# Nanobody changes against an ArnR1-like winged helix-turn-helix protein

The target is the ArnR1-like winged helix-turn-helix domain-containing protein from Methanosarcinaceae.

Target sequence: MGVVNIRRSRIDITLDILKIASNGAKKTEIVYGANLNSNITNKYLDMLKQKELIKQQENIFVTTDKGKEYQELAKGLELK

Starting binder, a nanobody (VHH), numbered sequentially along the chain: EVQLVESGGGLVQAGGSLRLSCVASGITLSGDLLAWYRQPPGNERDWVATILEDRTNYADSVKGRFTVSRDNAKNTLYLQMNSLEPEDTATYYCWDHDNRIWGQGTLVTVSS

Computed backbone of the complex, before any changes:
């Protein structure tokens, strides 16, 4: 577990990626838009695909319906 | 067998408190996006609260009165309900989004 502070958590990064990919995004758009590097982005995309929150068609990543539900439920989450 | 089982519902007077439990079997809740919903009599199921790791959010109607929490060692999701009002009367369900399963529900009735 990382330090609870002003930096992005894994949850924040996940939500950023799902937002960027809402209407489809290339990996480079996700790397740039989520302020990540290629290796970290690959790890998140692999995890998100495994959880079925994102799907990949060729070079395009698209947030699934399950991913959109995830975003809605996670909307406004705050540290307790 | 995979299931979520809610308990702790019952009849309580307005202003009272109840703690609901949702115990999972056949799956592990740790790391999952979990939520409480409620269905008032004759109405649709409404979102109440969400928890993911150490982060929470609540419906406006319950903020300040309800607290969602989880105990990973007991594989259990909780909802602490304080300052209950008659409008809180509903069947309460837990939801595991990762596994897409609902509990069977526990009835909460708040009398005047």
């Amino acid at each position: 577990m990382g330090v609870v502070n002003i930096r992005r958590s894994r949850i924040d990064i996940t939500l950023d990626i799902l937002k960027i990919a809402s209407n489809g995004a290339k990996k480079t758009e996700i790397v740039y838009g989520a302020n990540l590097n290629s290796n970290i982005t690959n790890k998140y995309l692999d995890m998100l695909k495994q959880k079925e929150l994102i799907k990949q068609q060729e070079n395009i990543f698209v947030t699934t319906d399950k991913g959109k539900e995830y975003q809605e439920l996670a909307k406004g989450l705050e540290l307790k | 067998e995979v299931q979520l089982v809610e308990s702790g519902g019952g009849l309580v007077q307005a202003g009272g408190s109840l703690r609901l439990s949702c115990v999972a079997s056949g799956i592990t809740l740790s790391g999952d996006l979990l939520a409480w919903y409620r269905q008032p009599p004759g109405n649709e199921r409404d979102w109440v609260a969400t928890i993911l790791e150490d982060r929470t959010n609540y419906a406006d109607s319950v903020k300040g009165r309800f607290t969602v929490s989880r105990d990973n060692a007991k594989n259990t999701l909780y909802l602490q309900m304080n300052s209950l009002e008659p409008e809180d009367t509903a069947t309460y369900y837990c939801w595991d989004h990762d596994n897409r399963i609902w509990g069977q529900g526990t009835l909460v009735t708040v009398s005047s």

Both the structures and the effects described here come from computation on modelled interfaces; none of them has been measured in an experiment.

## 1. T50D

What happens when T50, a small polar residue in the binder's CDR2, becomes a negatively charged aspartate?

Result: the predicted effect is strongly negative, so the starting design remains the best design so far. T50 uses its side chain to hydrogen-bond the backbone of the target's L73, and it also touches the target's L73 and L77. With D50 the model settles on no dependable placement, so new contacts cannot be read. A likely reason is that a charge sits poorly beside two leucines.

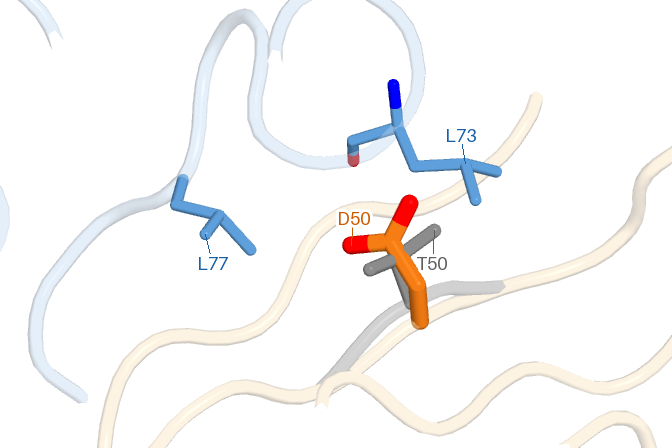
Close-up of T50D laid onto the earlier design's pose, with the old side chain in gray, the new one in orange and the target's L73 and L77 in blue. Dashes in these pictures mark polar contacts in a single prediction; the text goes by what most predictions agree on, which may be fewer bonds.

## 2. L33V, L52Q

What if two binder leucines change together, L33 in CDR1 to the smaller valine and L52 in CDR2 to the polar glutamine?

Result: a strongly negative predicted effect, and the best design so far is unchanged. L33 lies against the target's Y70 and L73, while L52 covers the target's I11, Y70 and L77. The candidate has no reliable modelled pose, which leaves its own contacts unknown. Trading greasy surface for a smaller and a polar side chain probably weakens this region, but the pair does not show which change costs more.

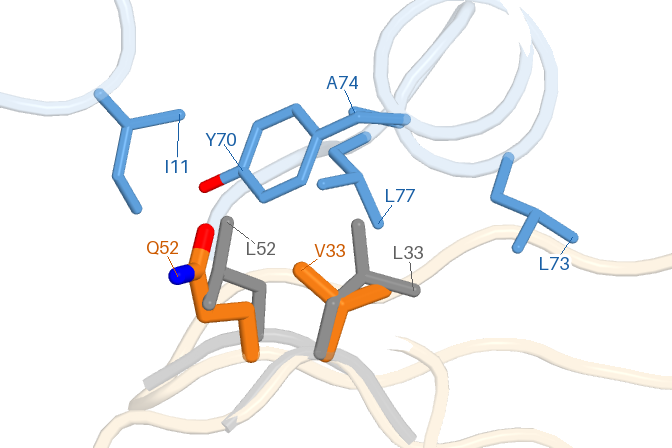
Close-up of L33V and L52Q laid onto the earlier design's pose, with the target's I11, Y70, L73, A74 and L77.

## 3. L33I

Does L33 in CDR1 tolerate isoleucine, a side chain of the same size and greasiness but a different shape?

Result: the predicted effect is negative, and the best design so far stays as it is. The original leucine meets the target's Y70 and L73. Once again the model offers no trustworthy placement for the candidate, so the contacts do not explain the loss. Since size and polarity hardly change, shape may matter here, though that is only a tentative reading.

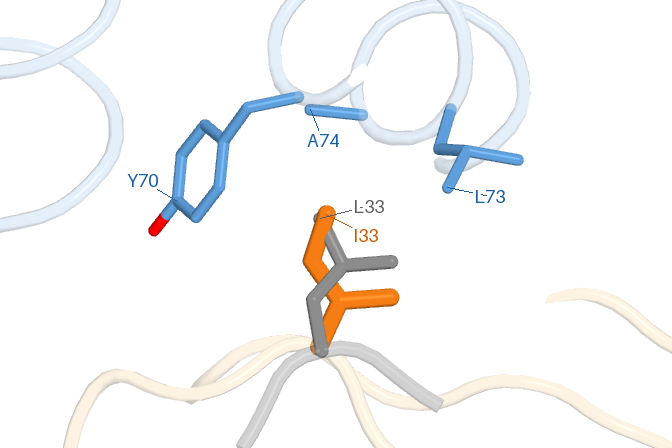
Close-up of L33I, with the target's Y70, L73 and A74.

## 4. L33I, H97W

What does the same L33I change do when H97, in the binder's CDR3, also becomes the large aromatic tryptophan?

Result: positive, by prediction, and this candidate becomes the best design so far. I33 keeps the contacts of L33 with the target's Y70 and L73. H97 bonds to the backbone of the target's K66 and touches K66, Y70 and L73; W97 gives up that bond but reaches the target's L53, K66, E69, Y70 and L73, and hydrogen-bonds E69. The binder's D32 also gains a salt bridge with the target's K51. Because L33I alone is negative, H97W appears to supply the benefit in this pairing, probably through its broader aromatic surface.

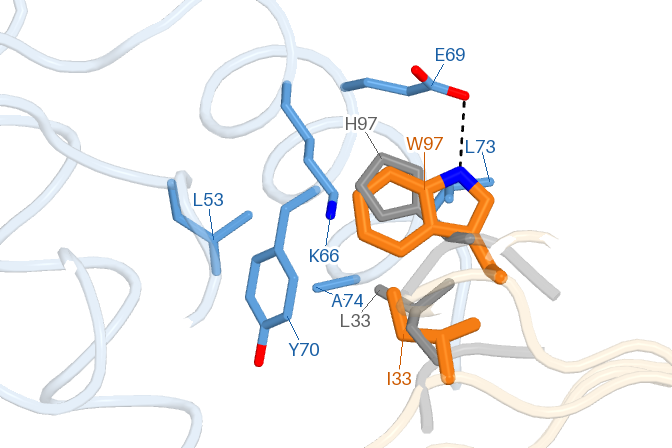
Close-up of L33I and H97W, with the target's L53, K66, E69, Y70, L73 and A74.

## 5. D98V

Next to W97 in CDR3 is D98, an acid. What if it becomes valine, which is uncharged and greasy?

Result: the predicted effect is positive, and D98V is carried forward in the new best design so far. D98 forms a salt bridge with the target's K51. V98 loses it, but rests against the target's K51 and Y70 and keeps its backbone hydrogen bond to K66. The binder's T28 and S30 gain backbone bonds to K51, and G31 gains one to Y70. A greasy side chain plausibly suits the face of Y70, while D32 still supplies a negative charge for K51.

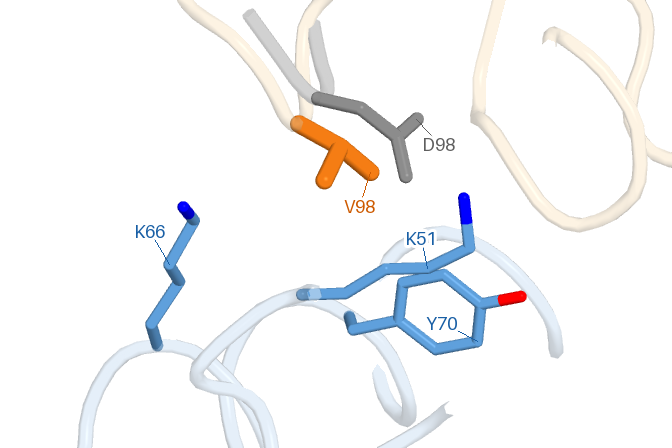
Close-up of D98V, with the target's K51, K66 and Y70.

## 6. D32P, E53S

Can the binder do without two acids at once, with D32 in CDR1 becoming proline and E53 in CDR2 becoming serine?

Result: strongly negative is the predicted effect, and the best design so far is kept. Before the changes, D32 forms a salt bridge with the target's K51, and E53 forms one with the target's R10 while touching I11. Neither P32 nor S53 can carry a negative charge. The model finds no dependable pose, so the loss of charge pairing is a reasonable inference rather than something seen, and the two changes cannot be separated.

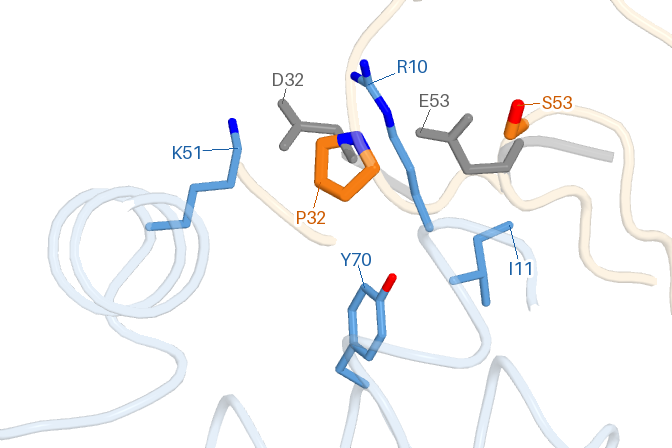
Close-up of D32P and E53S, with the target's R10, I11, K51 and Y70.

## 7. L52I

What if L52 in CDR2 keeps its greasiness but takes the shape of isoleucine?

Result: this single change has a strongly negative predicted effect, and the best design so far does not move. L52 touches the target's I11, Y70, A74 and L77; I52 keeps all of these except Y70. Elsewhere, the binder's R55 loses its hydrogen bond to the backbone of A74, while E53 and N57 pick up contacts with R10 and L77. The lost Y70 contact suggests that the leucine shape fits better, but the listed contacts only partly account for so large a drop.

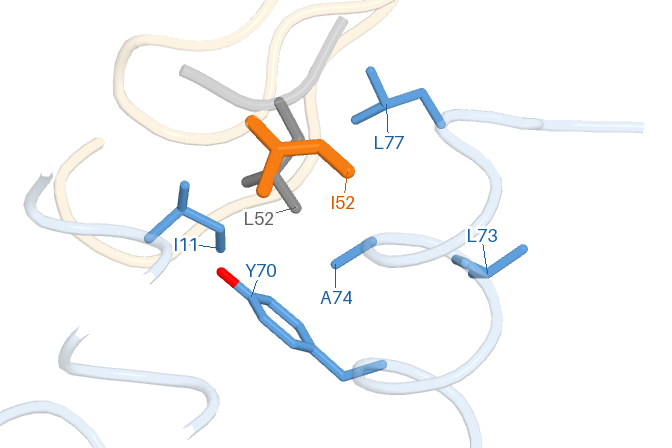
Close-up of L52I, with the target's I11, Y70, L73, A74 and L77.

## 8. L52F, V98G

How does the binder fare with a bulky aromatic phenylalanine at L52 in CDR2 and a bare glycine at V98 in CDR3?

Result: the predicted effect is strongly negative, so the best design so far holds. L52 covers the target's I11, Y70, A74 and L77, and V98 touches K51 and Y70 besides its backbone bond to K66. No modelled pose is reliable enough to show what replaces them. Glycine has no side chain to fill the place of valine, and phenylalanine may be too large for the place of leucine; either could be to blame.

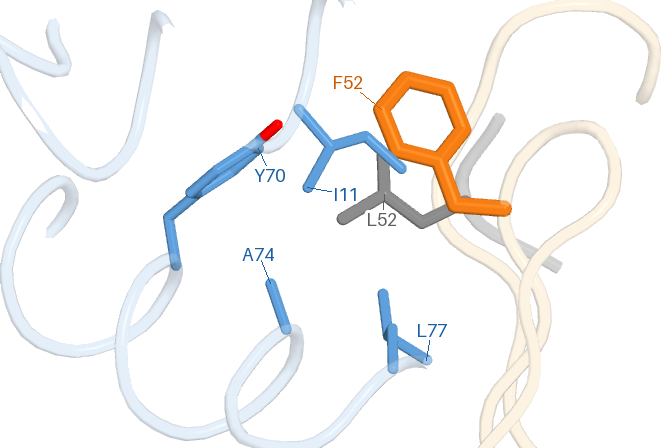
Close-up of L52F, with the target's I11, Y70, A74 and L77.

## 9. T28N

T28 lies early in CDR1. Does it matter if this threonine becomes asparagine, another uncharged polar residue?

Result: the predicted effect is neutral, and the best design so far is retained. T28 and N28 make the same contact, a backbone hydrogen bond to the target's K51. The only listed loss is elsewhere, where the binder's E53 no longer touches I11. As the bond comes from the backbone, the identity of the side chain probably matters little between these two residues.

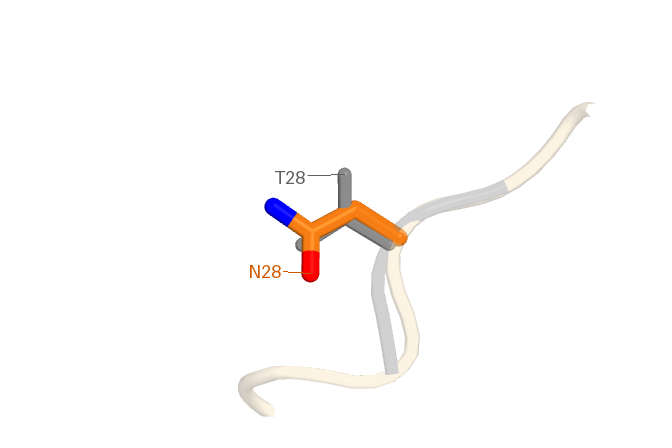
Close-up of T28N, with no target residue near enough to be drawn.

## 10. W97R, V98E

What if the neighboring W97 and V98 in CDR3 both become charged, as arginine and glutamate?

Result: the predicted effect is strongly negative, leaving the best design so far in place. W97 spreads over the target's K66, E69, Y70 and L73. R97 forms a salt bridge with E69 and a hydrogen bond to the backbone of K66, but of those side-chain contacts it keeps only L73. E98 retains the backbone bond to K66 and touches K66 and Y70, no longer K51. The new polar bonds apparently do not repay the lost greasy and aromatic surface, though the blame may be shared.

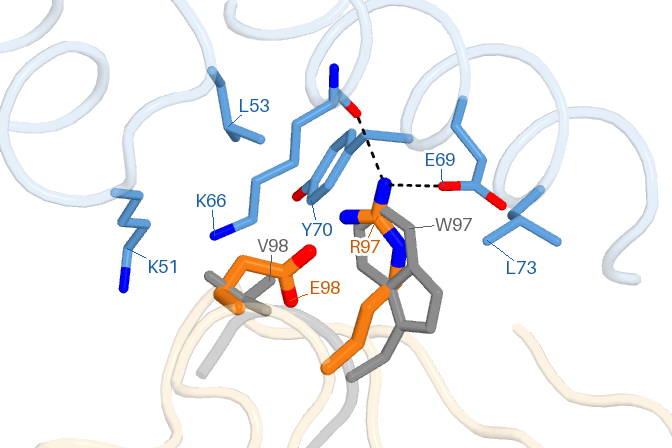
Close-up of W97R and V98E, with the target's K51, L53, K66, E69, Y70 and L73.

## 11. S30Y, E53V

Near each other on the binder are S30 in CDR1 and E53 in CDR2. What if they become tyrosine and valine?

Result: negative, according to the prediction, so the best design so far is not replaced. S30 hydrogen-bonds the target's R10 and has a backbone bond to K51; Y30 only lies against R10. E53 forms a salt bridge with R10 and touches I11, whereas V53 keeps I11 alone. Framework residues Y37 and W47 gain contacts with K80, E78 and L79, but R55 loses L77 and E78. Removing the acid facing R10 is a plausible cost, shared with the change at 30.

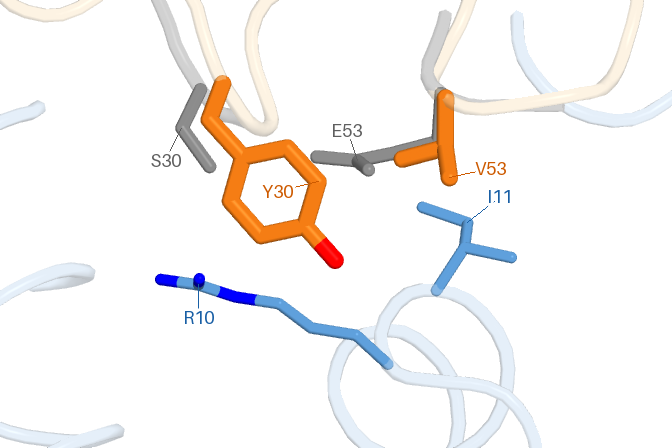
Close-up of S30Y and E53V, with the target's R10 and I11.

## 12. I33L, W97H

What if positions 33 and 97 return to their starting residues, leucine and histidine, while V98 stays?

Result: a strongly negative predicted effect; the best design so far keeps I33 and W97. I33 touches the target's Y70 and L73, but L33 now touches only L73. W97 covers K66, E69, Y70 and L73, while H97 is left with L73 and a hydrogen bond to E69. The binder's R100 gains a salt bridge with E69, and R55 loses its bond to the backbone of A74. Reduced cover of Y70 is a likely factor, with the two changes acting together.

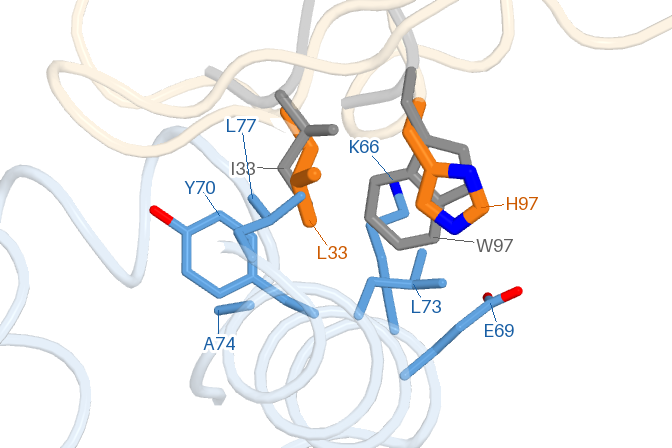
Close-up of I33L and W97H, with the target's K66, E69, Y70, L73, A74 and L77.

## 13. E53M, N57I

Would greasy side chains do better in CDR2, with E53 becoming methionine and N57 becoming isoleucine?

Result: the predicted effect is strongly negative, and the best design so far stands. M53 touches the target's R10, I11 and T14, more neighbors than E53 has, but it loses the salt bridge with R10. N57 only grazes G76 and L77, and I57 settles against L77. R55 loses contact with L77 and its bond to the backbone of A74, although R100 gains a salt bridge with E69. The missing charge opposite R10 may outweigh the added contact, but the pair leaves this unproven.

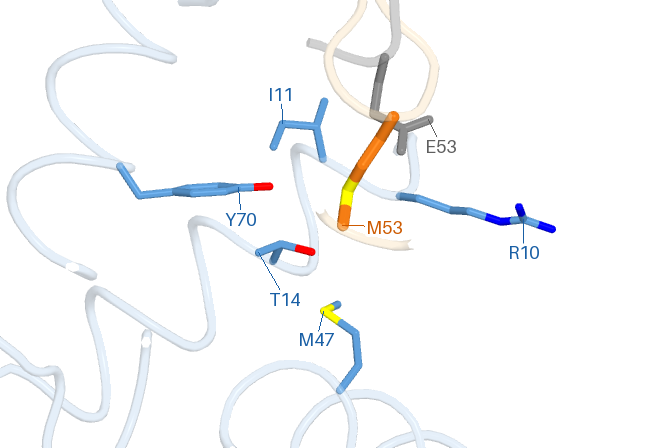
Close-up of E53M, with the target's R10, I11, T14, M47 and Y70.

## 14. R55M, T56Y

What do methionine in place of the charged R55 and tyrosine in place of T56 do in CDR2?

Result: the predicted effect is negative, with no new best design so far. R55 forms a salt bridge with the target's D12, hydrogen-bonds the backbone of A74 and touches L77 and E78. M55 touches I11, L77, E78 and L79 but makes neither polar link. Y56 keeps the backbone pairing with E78 and the contact with K80 that T56 has. The loss of a positive charge near D12 is therefore the more visible difference, without proving that T56Y is harmless.

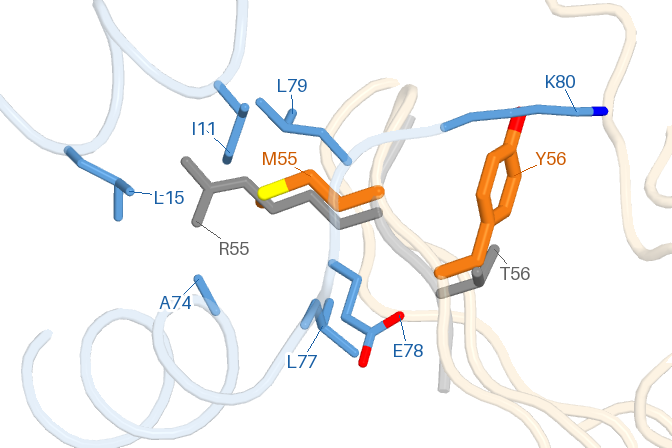
Close-up of R55M and T56Y, with the target's I11, L15, A74, L77, E78, L79 and K80.

## 15. S30G, D54E

What if S30 in CDR1 loses its side chain to glycine, and D54 in CDR2 becomes the longer acid glutamate?

Result: negative again in the prediction, and the best design so far remains. S30 hydrogen-bonds the target's R10 and makes a backbone bond to K51; G30 has only a faint contact with K51. D54 pairs backbone to backbone with K80, and E54 gives this up for a hydrogen bond to S9. Glycine cannot offer a side chain to R10, which may contribute, but the lost pairing at 54 may matter as much.

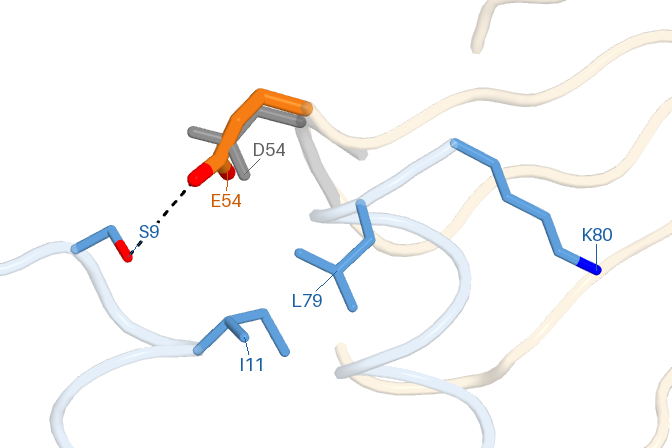
Close-up of D54E, with the target's S9, I11, L79 and K80.

## 16. G31R

G31 in CDR1 has no side chain. What if it becomes a long, positively charged arginine?

Result: the predicted effect of this lone change is strongly negative, so the best design so far still has G31. G31 makes a backbone hydrogen bond to the target's Y70. R31 loses it and brings a positive charge close to the target's R10. The backbone bonds of T28 and S30 to K51 vanish too, as does R55's bond to the backbone of A74, despite small gains at N57 and W97. Repulsion between like charges is a likely reason.

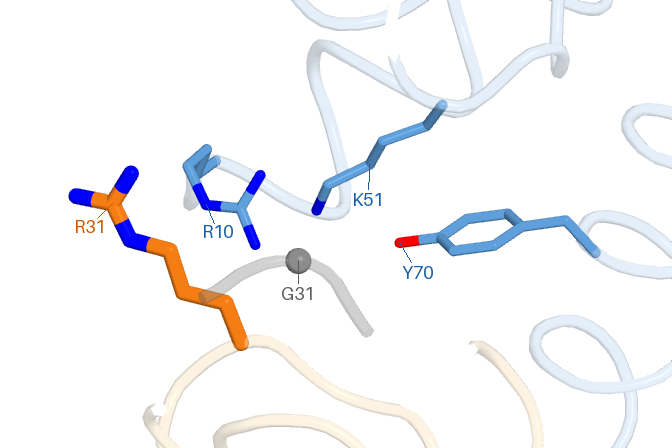
Close-up of G31R, with the target's R10, K51 and Y70.

## 17. S30Q, G31D

What if the same stretch of CDR1 takes a longer polar glutamine at S30 and a negatively charged aspartate at G31?

Result: the predicted effect is positive, and both changes enter the new best design so far. Q30 exchanges the hydrogen bond of S30 to the target's R10 for contact with that residue, and keeps the backbone bond to K51. D31 forms a salt bridge with R10, touches R10, M47 and K51, and preserves the backbone bond to Y70. An acid between positively charged R10 and K51 makes chemical sense, though the share due to S30Q is unknown.

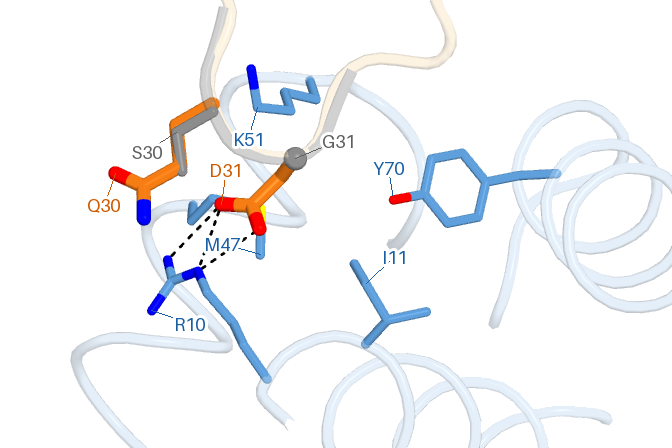
Close-up of S30Q and G31D, with the target's R10, I11, M47, K51 and Y70.

## 18. T56Q, W97V

How much depends on W97 in CDR3 if it shrinks to valine, while T56 in CDR2 becomes glutamine?

Result: the predicted effect is strongly negative, and the best design so far is not displaced. Q56 repeats the contacts of T56, a backbone pairing with the target's E78 and a touch on K80. W97 covers K66, E69, Y70 and L73, but V97 has little more than a brush with L73. V98 also loses K51, while R100 gains a salt bridge with E69. The shrunken surface at 97 is the clearest likely cause, although the changes are tested together.

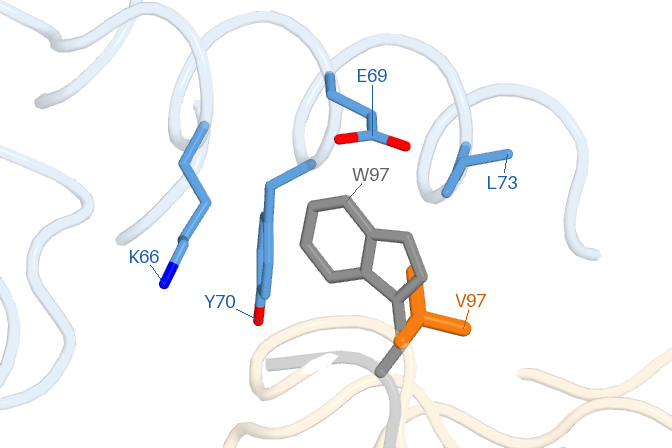
Close-up of W97V, with the target's K66, E69, Y70 and L73.

## 19. D31G, I33L

What if CDR1 goes back to glycine at D31 and leucine at I33?

Result: strongly negative in its predicted effect, this candidate leaves the best design so far intact. G31 keeps the backbone bond to the target's Y70 but loses the salt bridge with R10 and the contacts with R10, M47 and K51. L33 touches L73 but no longer Y70. E53 regains a salt bridge with R10, yet D54 and T56 lose their backbone pairings with K80 and E78. Losing D31's charge and I33's contact with Y70 could both contribute.

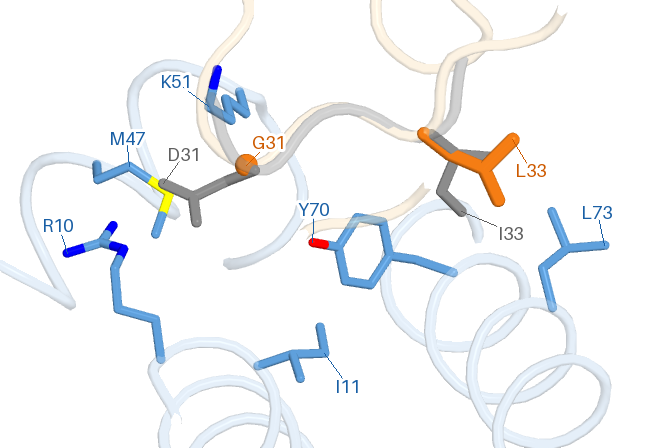
Close-up of D31G and I33L, with the target's R10, I11, M47, K51, Y70 and L73.

## The best design overall

The best design overall is candidate 17, which carries S30Q, G31D, L33I, H97W and D98V. Its predicted improvement over the start is large.

Final binder sequence: EVQLVESGGGLVQAGGSLRLSCVASGITLQDDILAWYRQPPGNERDWVATILEDRTNYADSVKGRFTVSRDNAKNTLYLQMNSLEPEDTATYYCWDWVNRIWGQGTLVTVSS

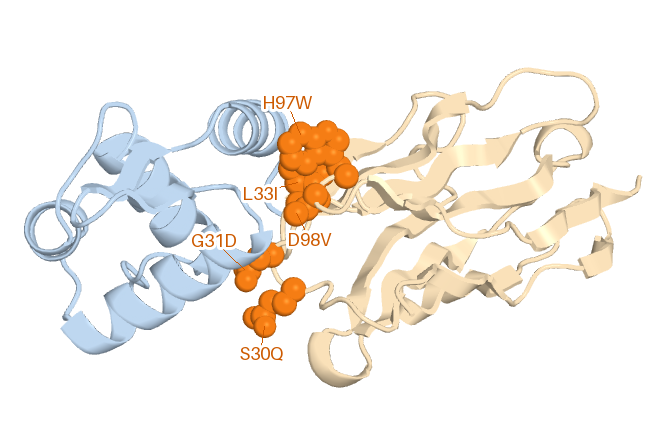
The whole final complex, with the target in pale blue, the binder in pale orange and the side chains that differ from the start as orange spheres.

## What this target wants from a binder

The predictions favor a greasy center around the target's Y70 and L73, framed by charges that match the target's own. At 97, a broad aromatic tryptophan is favored; arginine, histidine and valine all accompany losses, though always alongside another change. Valine at 98 is favored over aspartate. Leucine at 52 looks particularly demanding, since even isoleucine is strongly negative. Isoleucine at 33 works alongside W97 but not alone in the starting design, so its value depends on its surroundings.

Around the target's R10 and K51, the predictions favor acids. D31 and D32 fill this role in the final design, while arginine at 31 is to be avoided. E53 also helps to meet R10 before D31 arrives, and the changes that remove it are all negative, but none is tested alone. At 55, arginine suits the target's D12 better than methionine appears to, again with a second change present.

T50 should stay small and uncharged, as aspartate there is strongly negative. D54 and T56 join the target's end through backbone pairing, which is worth preserving. Position 28 is more forgiving, at least between threonine and asparagine. Above all, the predictions advise against giving up greasy cover of Y70 for a new polar bond, and against counting contacts without asking whether their chemistry fits.